# Mutating a minibinder against a DUF4254 domain-containing protein

Target, a DUF4254 domain-containing protein: MSEILVPVSFGELLDKIAILQIKSERMKDEAKLANVRNELSALEKTWMAHPAAGHDIAQLRQALKAVNERLWVIEDDIRVKEKAQAFDDGFVQLARSVYFENDERARIKKDINLALGSSYIEEKSYEDYRAPSA

Starting binder: SFDLTKAFLKYGNGDAKKALEALLYLLFMEPGIPKVLKEVENMSDKEIEQIMRELIDKHGLHLDIHDN

Here is the predicted structure of the unmutated complex.
Amino acid sequence: MSEILVPVSFGELLDKIAILQIKSERMKDEAKLANVRNELSALEKTWMAHPAAGHDIAQLRQALKAVNERLWVIEDDIRVKEKAQAFDDGFVQLARSVYFENDERARIKKDINLALGSSYIEEKSYEDYRAPSA
Amino acid sequence: SFDLTKAFLKYGNGDAKKALEALLYLLFMEPGIPKVLKEVENMSDKEIEQIMRELIDKHGLHLDIHDN
Repeated sequence: MSEILVPVSFGELLDKIAILQIKSERMKDEAKLANVRNELSALEKTWMAHPAAGHDIAQLRQALKAVNERLWVIEDDIRVKEKAQAFDDGFVQLARSVYFENDERARIKKDINLALGSSYIEEKSYEDYRAPSA
Repeated sequence: SFDLTKAFLKYGNGDAKKALEALLYLLFMEPGIPKVLKEVENMSDKEIEQIMRELIDKHGLHLDIHDN
């Protein structure tokens, strides 16, 4: 398979892995599932080969998957509203939920980037900066 | 992809200012809404729709479709 390699942040990579995990758990079309599993396997291999995978970010990854799971359900509910043409107060509440959950998802991705980047930078810098009150 | 602007316009049931008010309520806590509604008081429906599209784009309210 031909592929193009692009640099991505840790948060972007782990977000894509979480979304592919959800797709592999919830999609029914076997042809699409085969493509999803193939992509998921490749990205998991890339992640596990990176030194950052040795850092303990399990709680952040769990939070990232959870927000994507909530978005999956909310977006399904919005499509039900659209199919029924039910653009009511419930629709507005669903749209608001998308807005807040996307904001949370972005925050978790930022926290992952900071944790993995800060862990490398912080370990080196904190040993030098831990002198008493400068 | 899902057109959130058209959905809010349907929520407004032909009242573009009501559609905008609902979108503003989604995007902001209370303080900005009365000021913006006053600023658009004399705008056409087409101008209000354009503002809604710009707000949606600016705030990244695109629904990511979990595609099969």

All structures and changes in binding described here are computed predictions, not measurements.

## Step 1: Tyr11→Gln

For the Tyr11→Gln variant, the predicted strength of binding shrinks. In binder helix 1, Tyr11 lies against target Phe87, Asp88, Asp89 and Val92 and hydrogen-bonds to Asp89. With glutamine, the binder cannot be placed reliably, which suggests that a polar group alone cannot replace the ring. The starting design remains the current lead.

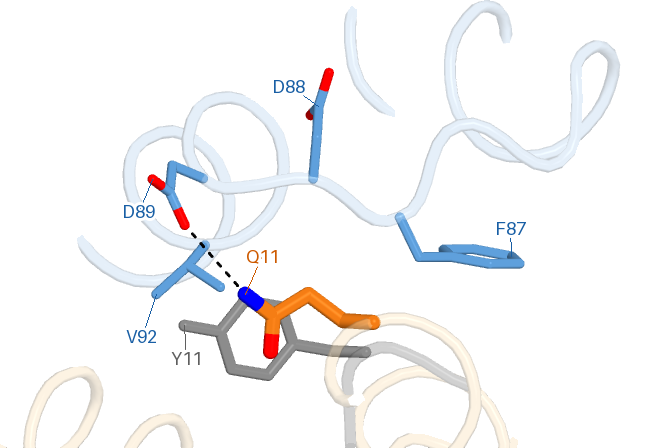
Tyr11→Gln, with the old side chain in gray, the new one in orange, and target Phe87, Asp88, Asp89 and Val92 in blue. These views use one predicted model apiece and draw its polar contacts as dashes; the text follows the consensus of the predictions, so the two can differ.

## Step 2: Ala7→Leu

If Ala7→Leu is introduced, binding is expected to stay about the same. Either residue at this helix 1 position contacts target Phe87 and Phe91. Binder Tyr25 gains contact with target Val92 and Gln93, and binder Phe28 with target Arg96, while binder Phe2 loses target Phe91. The exchange brings no clear benefit, so Ala7 stays.

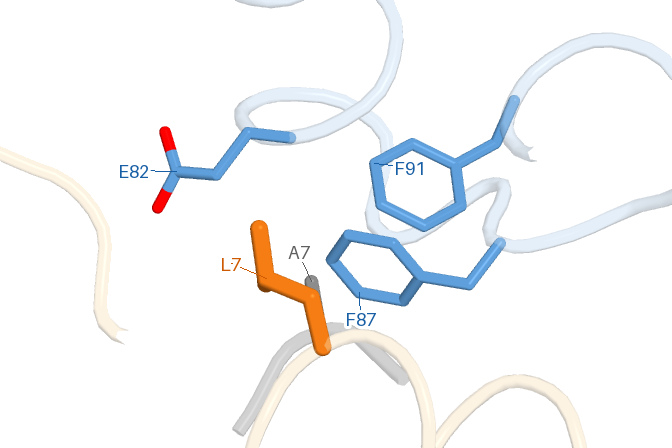
Ala7→Leu beside target Glu82, Phe87 and Phe91.

## Step 3: Tyr11→Met

The prediction classes Tyr11→Met as affinity-reducing. No dependable binding arrangement emerges. Methionine is hydrophobic, but has neither a flat ring nor a hydroxyl for target Asp89. Together with glutamine, it suggests that this site favors tyrosine's combination of the two, and Tyr11 is retained.

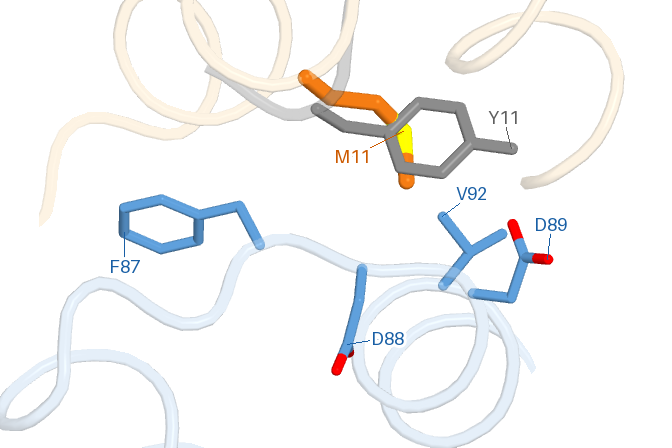
Tyr11→Met with target Phe87, Asp88, Asp89 and Val92.

## Step 4: Lys10→Arg

The model suggests that Lys10→Arg leaves affinity where it was. From binder helix 1, both side chains hydrogen-bond to target Gln85 and rest against target Phe87. A long chain with a hydrogen-bond donor at its tip appears to serve in either form. The current lead keeps lysine.

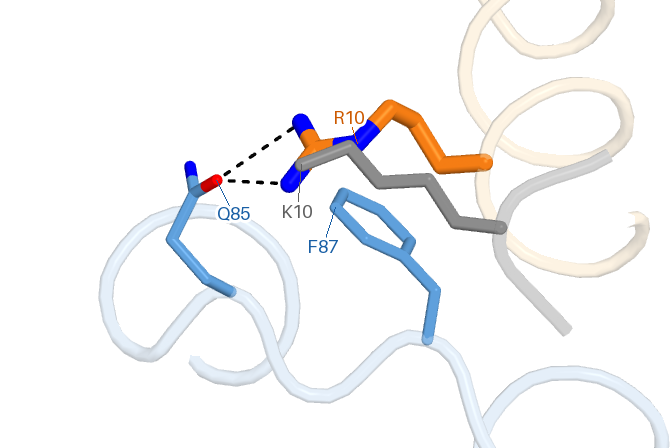
Lys10→Arg next to target Gln85 and Phe87.

## Step 5: Ala7→Val

Predicted binding by the Ala7→Val variant trails that of the current lead. Alanine fits against target Phe87 and Phe91, whereas valine leaves the complex uncertain and is dropped. Size alone is an unlikely cause, since the larger leucine is tolerated. Valine branches right next to the backbone, which may suit this helix or its local packing less well.

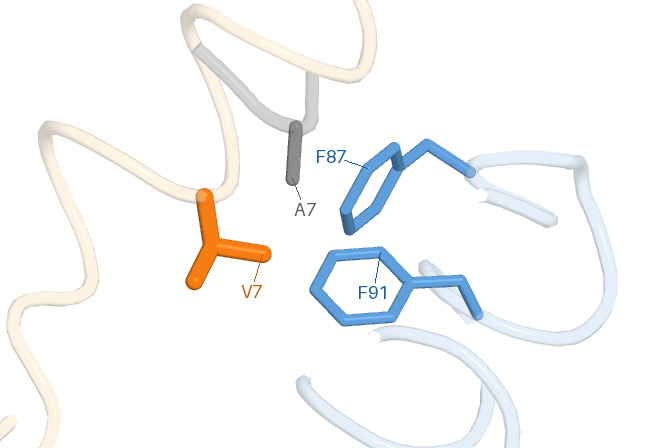
Ala7→Val near target Phe87 and Phe91.

## Step 6: Leu63→Arg

With Leu63→Arg, the computed strength of binding falls. Leu63 sits in a binder loop and makes a hydrophobic contact with target Val98. The arginine variant has no trustworthy placement, possibly because a long, charged side chain is costly to bury there. Leucine stays.

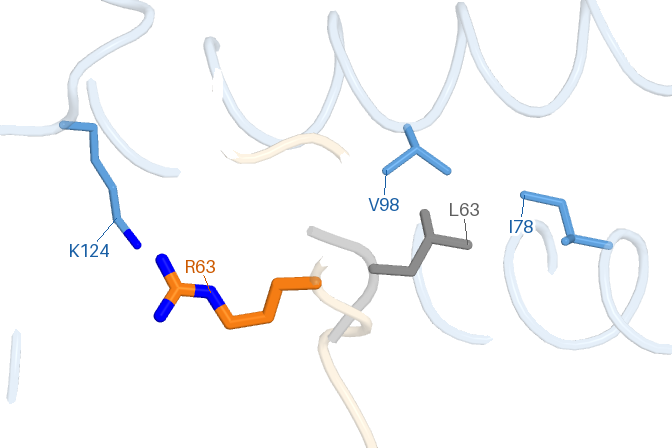
Leu63→Arg with target Ile78, Val98 and Lys124.

## Step 7: Asn68→Glu

If the binder carries Asn68→Glu, binding is predicted to change little. This last binder residue grazes target Met27 and Lys32 as asparagine, and target Met27, Asp76 and Arg79 as glutamate. Binder His66 also loses its packing against target Glu75. The terminus may be too loosely engaged for the charge to matter, and the mutation is not kept.

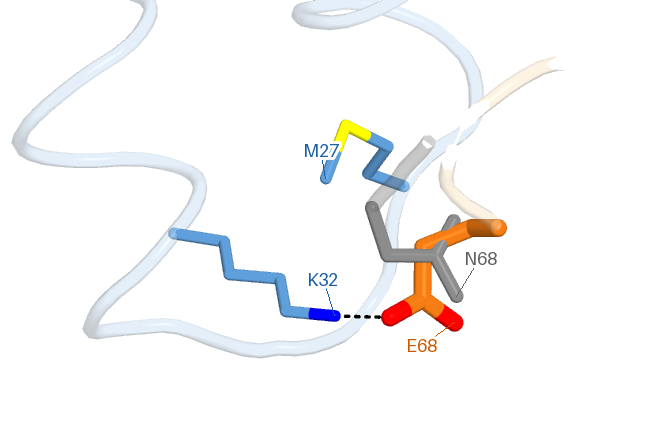
Asn68→Glu near target Met27 and Lys32.

## Step 8: Ile65→Asp

Ile65→Asp is classed as affinity-reducing in the prediction. Binder loop residue Ile65 only brushes target Glu75 and Arg79, and the variant cannot be positioned with confidence, so the contacts do not explain the loss. An added negative charge near target Glu75, or the removal of hydrophobic surface, could be responsible. Ile65 is retained.

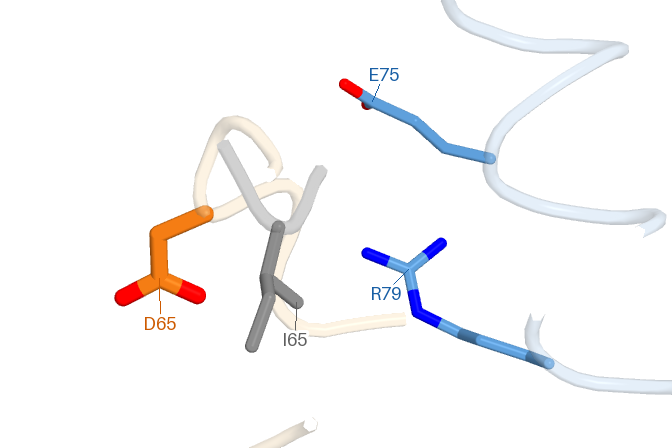
Ile65→Asp beside target Glu75 and Arg79.

## Step 9: Leu63→Ser

The model suggests that Leu63→Ser leaves affinity lower than before. Where leucine meets target Val98, serine yields no reliable bound structure. A small polar residue and a large charged one both fare worse, pointing to a need for hydrophobic bulk at this loop position. The current lead is still the starting design.

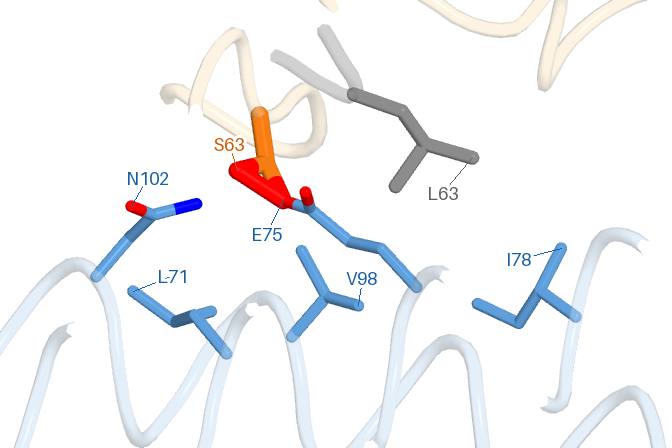
Leu63→Ser among target Leu71, Glu75, Ile78, Val98 and Asn102.

## Step 10: Phe28→Gly

Predicted binding by the Phe28→Gly variant far surpasses that of the current lead. In the loop after binder helix 2, Phe28 has no consistent target contact, and glycine only skims target Arg96, Phe100 and Tyr129. Nearby, binder Tyr25 now settles against target Val92 and Gln93 and hydrogen-bonds to Gln93.

Removing the ring, or allowing a backbone turn that suits glycine, may let helix 2 seat better. Similar Tyr25 contacts appear in step 2 without a gain, however, so they are probably not the whole explanation. This variant becomes the current lead.

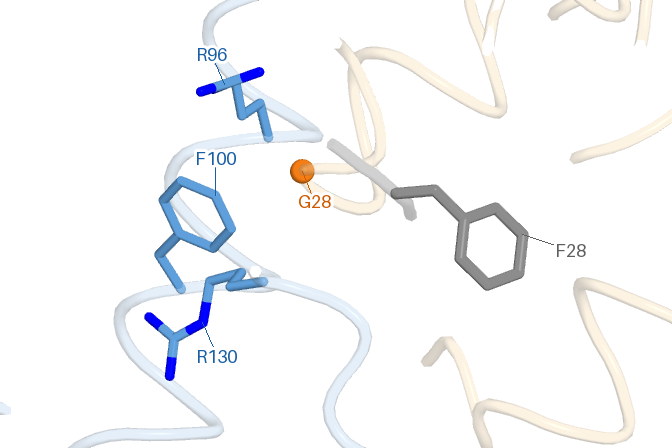
Phe28→Gly with target Arg96, Phe100 and Arg130.

## Step 11: Asn68→Gln

For the Asn68→Gln variant, the modelled strength of binding persists. In the current lead, binder Asn68 now rests on target Ile19, while glutamine makes only glancing contact with target Met27, Trp72, Asp76 and Arg79. The terminus seems able to change partners at little cost. Asparagine stays.

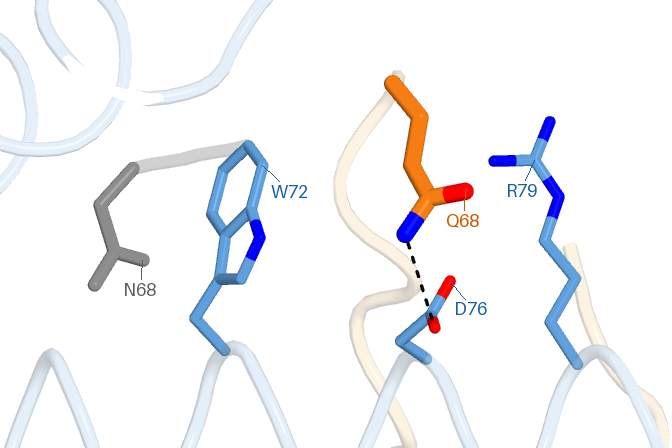
Asn68→Gln, with the old binder overlaid on the new pose, near target Trp72, Asp76 and Arg79.

## Step 12: His66→Trp

If His66→Trp is introduced, predicted binding stays about level. In the binder's tail, histidine contacts target Trp72 and hydrogen-bonds to target Glu75. Tryptophan instead lies against target Ile19. The new hydrophobic contact may offset those lost, and the mutation is not carried forward.

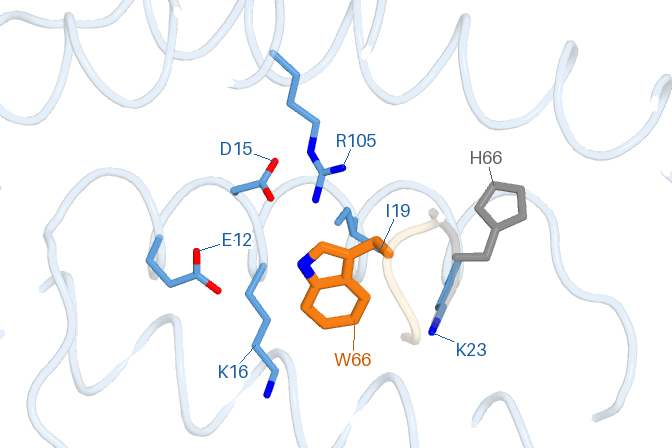
His66→Trp, with the old binder overlaid on the new pose, among target Glu12, Asp15, Lys16, Ile19, Lys23 and Arg105.

## Step 13: Leu4→Gly

The predicted classification of Leu4→Gly is affinity-reducing. Leu4, early in binder helix 1, lightly touches target Phe91, and glycine holds no lasting contact. Losing even this small hydrophobic contribution may matter, and glycine may also loosen the helix. The current lead is unchanged.

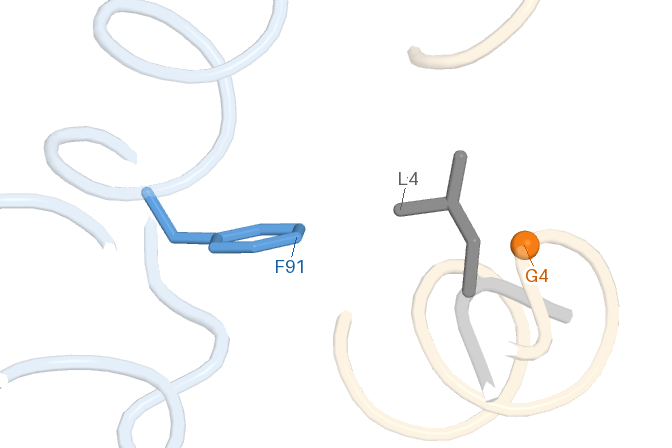
Leu4→Gly next to target Phe91.

## Step 14: Asn68→Gly

According to the model, Asn68→Gly leaves affinity much as it was. The binder's last residue trades its contact with target Ile19 for a faint one with target Arg105, while binder His66 gains a hydrogen bond to target Asp76. With glutamate, glutamine and glycine all neutral, this side chain appears to contribute little. The mutation is set aside.

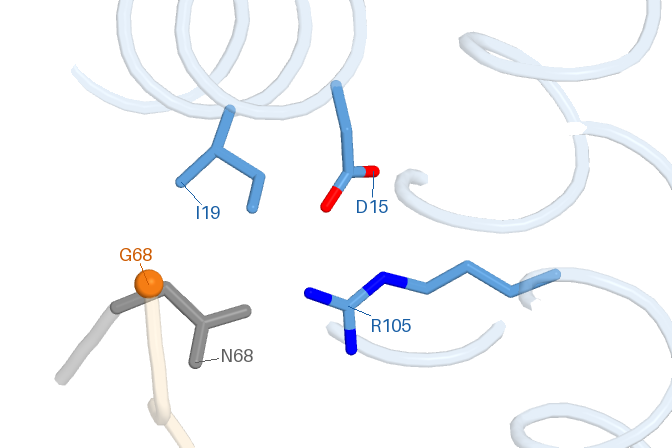
Asn68→Gly with target Asp15, Ile19 and Arg105.

## Step 15: Leu4→Trp

Computed binding by the Leu4→Trp variant surpasses that of the current lead. Leucine hardly reaches target Phe91, but tryptophan lies against both Phe91 and Ala95. Binder Phe2 gains target Ile78 and loses target Phe87, and binder Leu63 gains target Glu75 and Arg79.

The progression from glycine through leucine to tryptophan suggests that covering more of this hydrophobic patch helps. Trp4 joins Gly28 in the current lead.

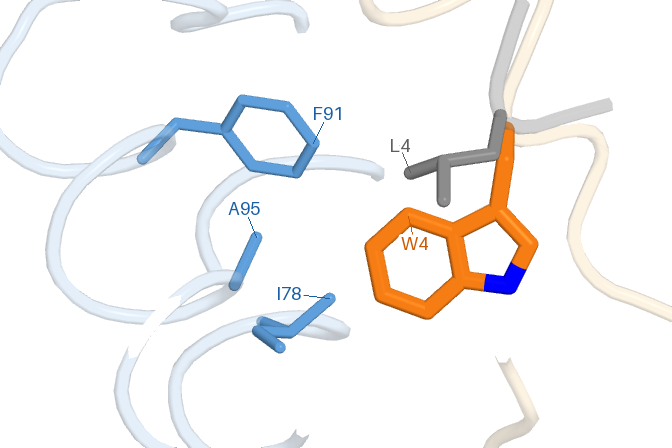
Leu4→Trp beside target Ile78, Phe91 and Ala95.

## Step 16: Leu26→Ala

For the Leu26→Ala variant, the predicted strength of binding grows. In binder helix 2, leucine contacts target Ala95, Arg96 and Tyr99, and alanine keeps only Ala95 and Arg96. The backbone of binder His62 gains a hydrogen bond to target Asn102. Meanwhile, binder Phe8 loses target Val92, binder Leu63 loses target Arg79, and binder His59 loses its hydrogen bond to target Tyr99.

The contacts alone do not account for the gain, though a smaller side chain may ease crowding against the target helix. Ala26 is carried into the current lead.

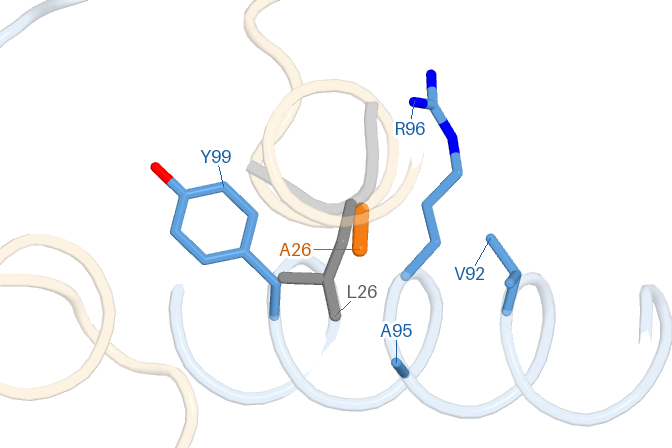
Leu26→Ala with target Val92, Ala95, Arg96 and Tyr99.

## Step 17: Lys35→Arg

If Lys35→Arg is introduced, binding is expected to remain about the same. Neither residue at this position in binder helix 3 engages the target consistently. A salt bridge appears elsewhere, between binder Asp67 and target Arg79, without evident benefit. Lys35 stays.

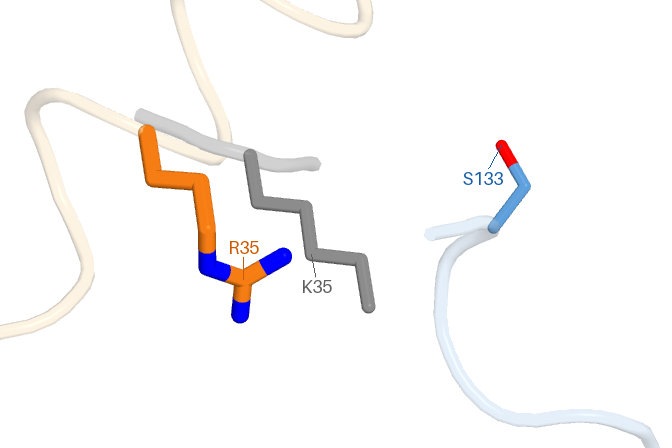
Lys35→Arg and target Ser133.

## The final design

The best design combines Leu4→Trp, Leu26→Ala and Phe28→Gly. It is predicted to bind far better than the start, and its interface is modelled with confidence.

Final binder: SFDWTKAFLKYGNGDAKKALEALLYALGMEPGIPKVLKEVENMSDKEIEQIMRELIDKHGLHLDIHDN

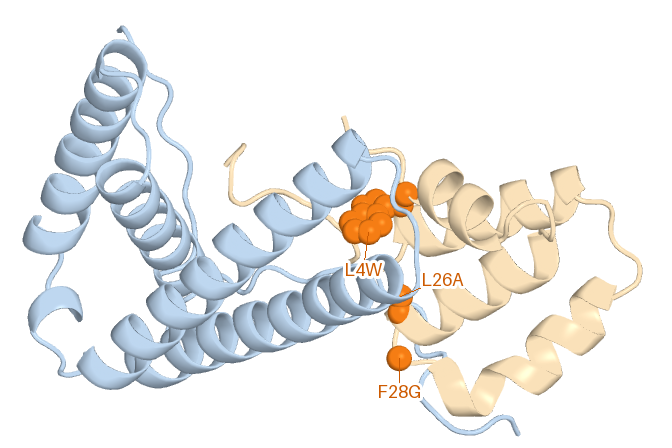
The whole final complex, with the target in pale blue, the binder in pale orange and the side chains that differ from the start as orange spheres.

## What this target wants from a binder

The predictions favor hydrophobic coverage of target Ile78, Phe87, Phe91, Val92, Ala95 and Val98. Binder helix 1 supplies much of it, with a large aromatic at position 4, alanine or leucine at 7, and tyrosine at 11, which also hydrogen-bonds to target Asp89. Lysine or arginine at binder position 10 reaches target Gln85. Binder Phe2 and Phe8 add to this surface, although neither is tested by mutation.

Around binder helix 2, the predictions favor less bulk, with alanine at 26 and especially glycine at 28. In the final model, binder Tyr25 hydrogen-bonds to target Gln93, binder Glu30 forms a salt bridge with target Arg96, and binder Leu27 and Leu61 meet target Tyr99.

In the binder's tail, hydrophobic residues are favored at 63 and 65. Leu63 ends up against target Glu75, Ile78 and Val98, and Ile65 against target Ile19, Leu71, Trp72 and Glu75. Between them, binder Asp64 pairs with target Arg105. Binder positions 35, 66 and 68 tolerate the replacements tried.

The predictions argue against glycine at binder position 4, valine at 7, glutamine or methionine at 11, polar or charged residues at 63, aspartate at 65, and restoring the larger side chains at 26 and 28.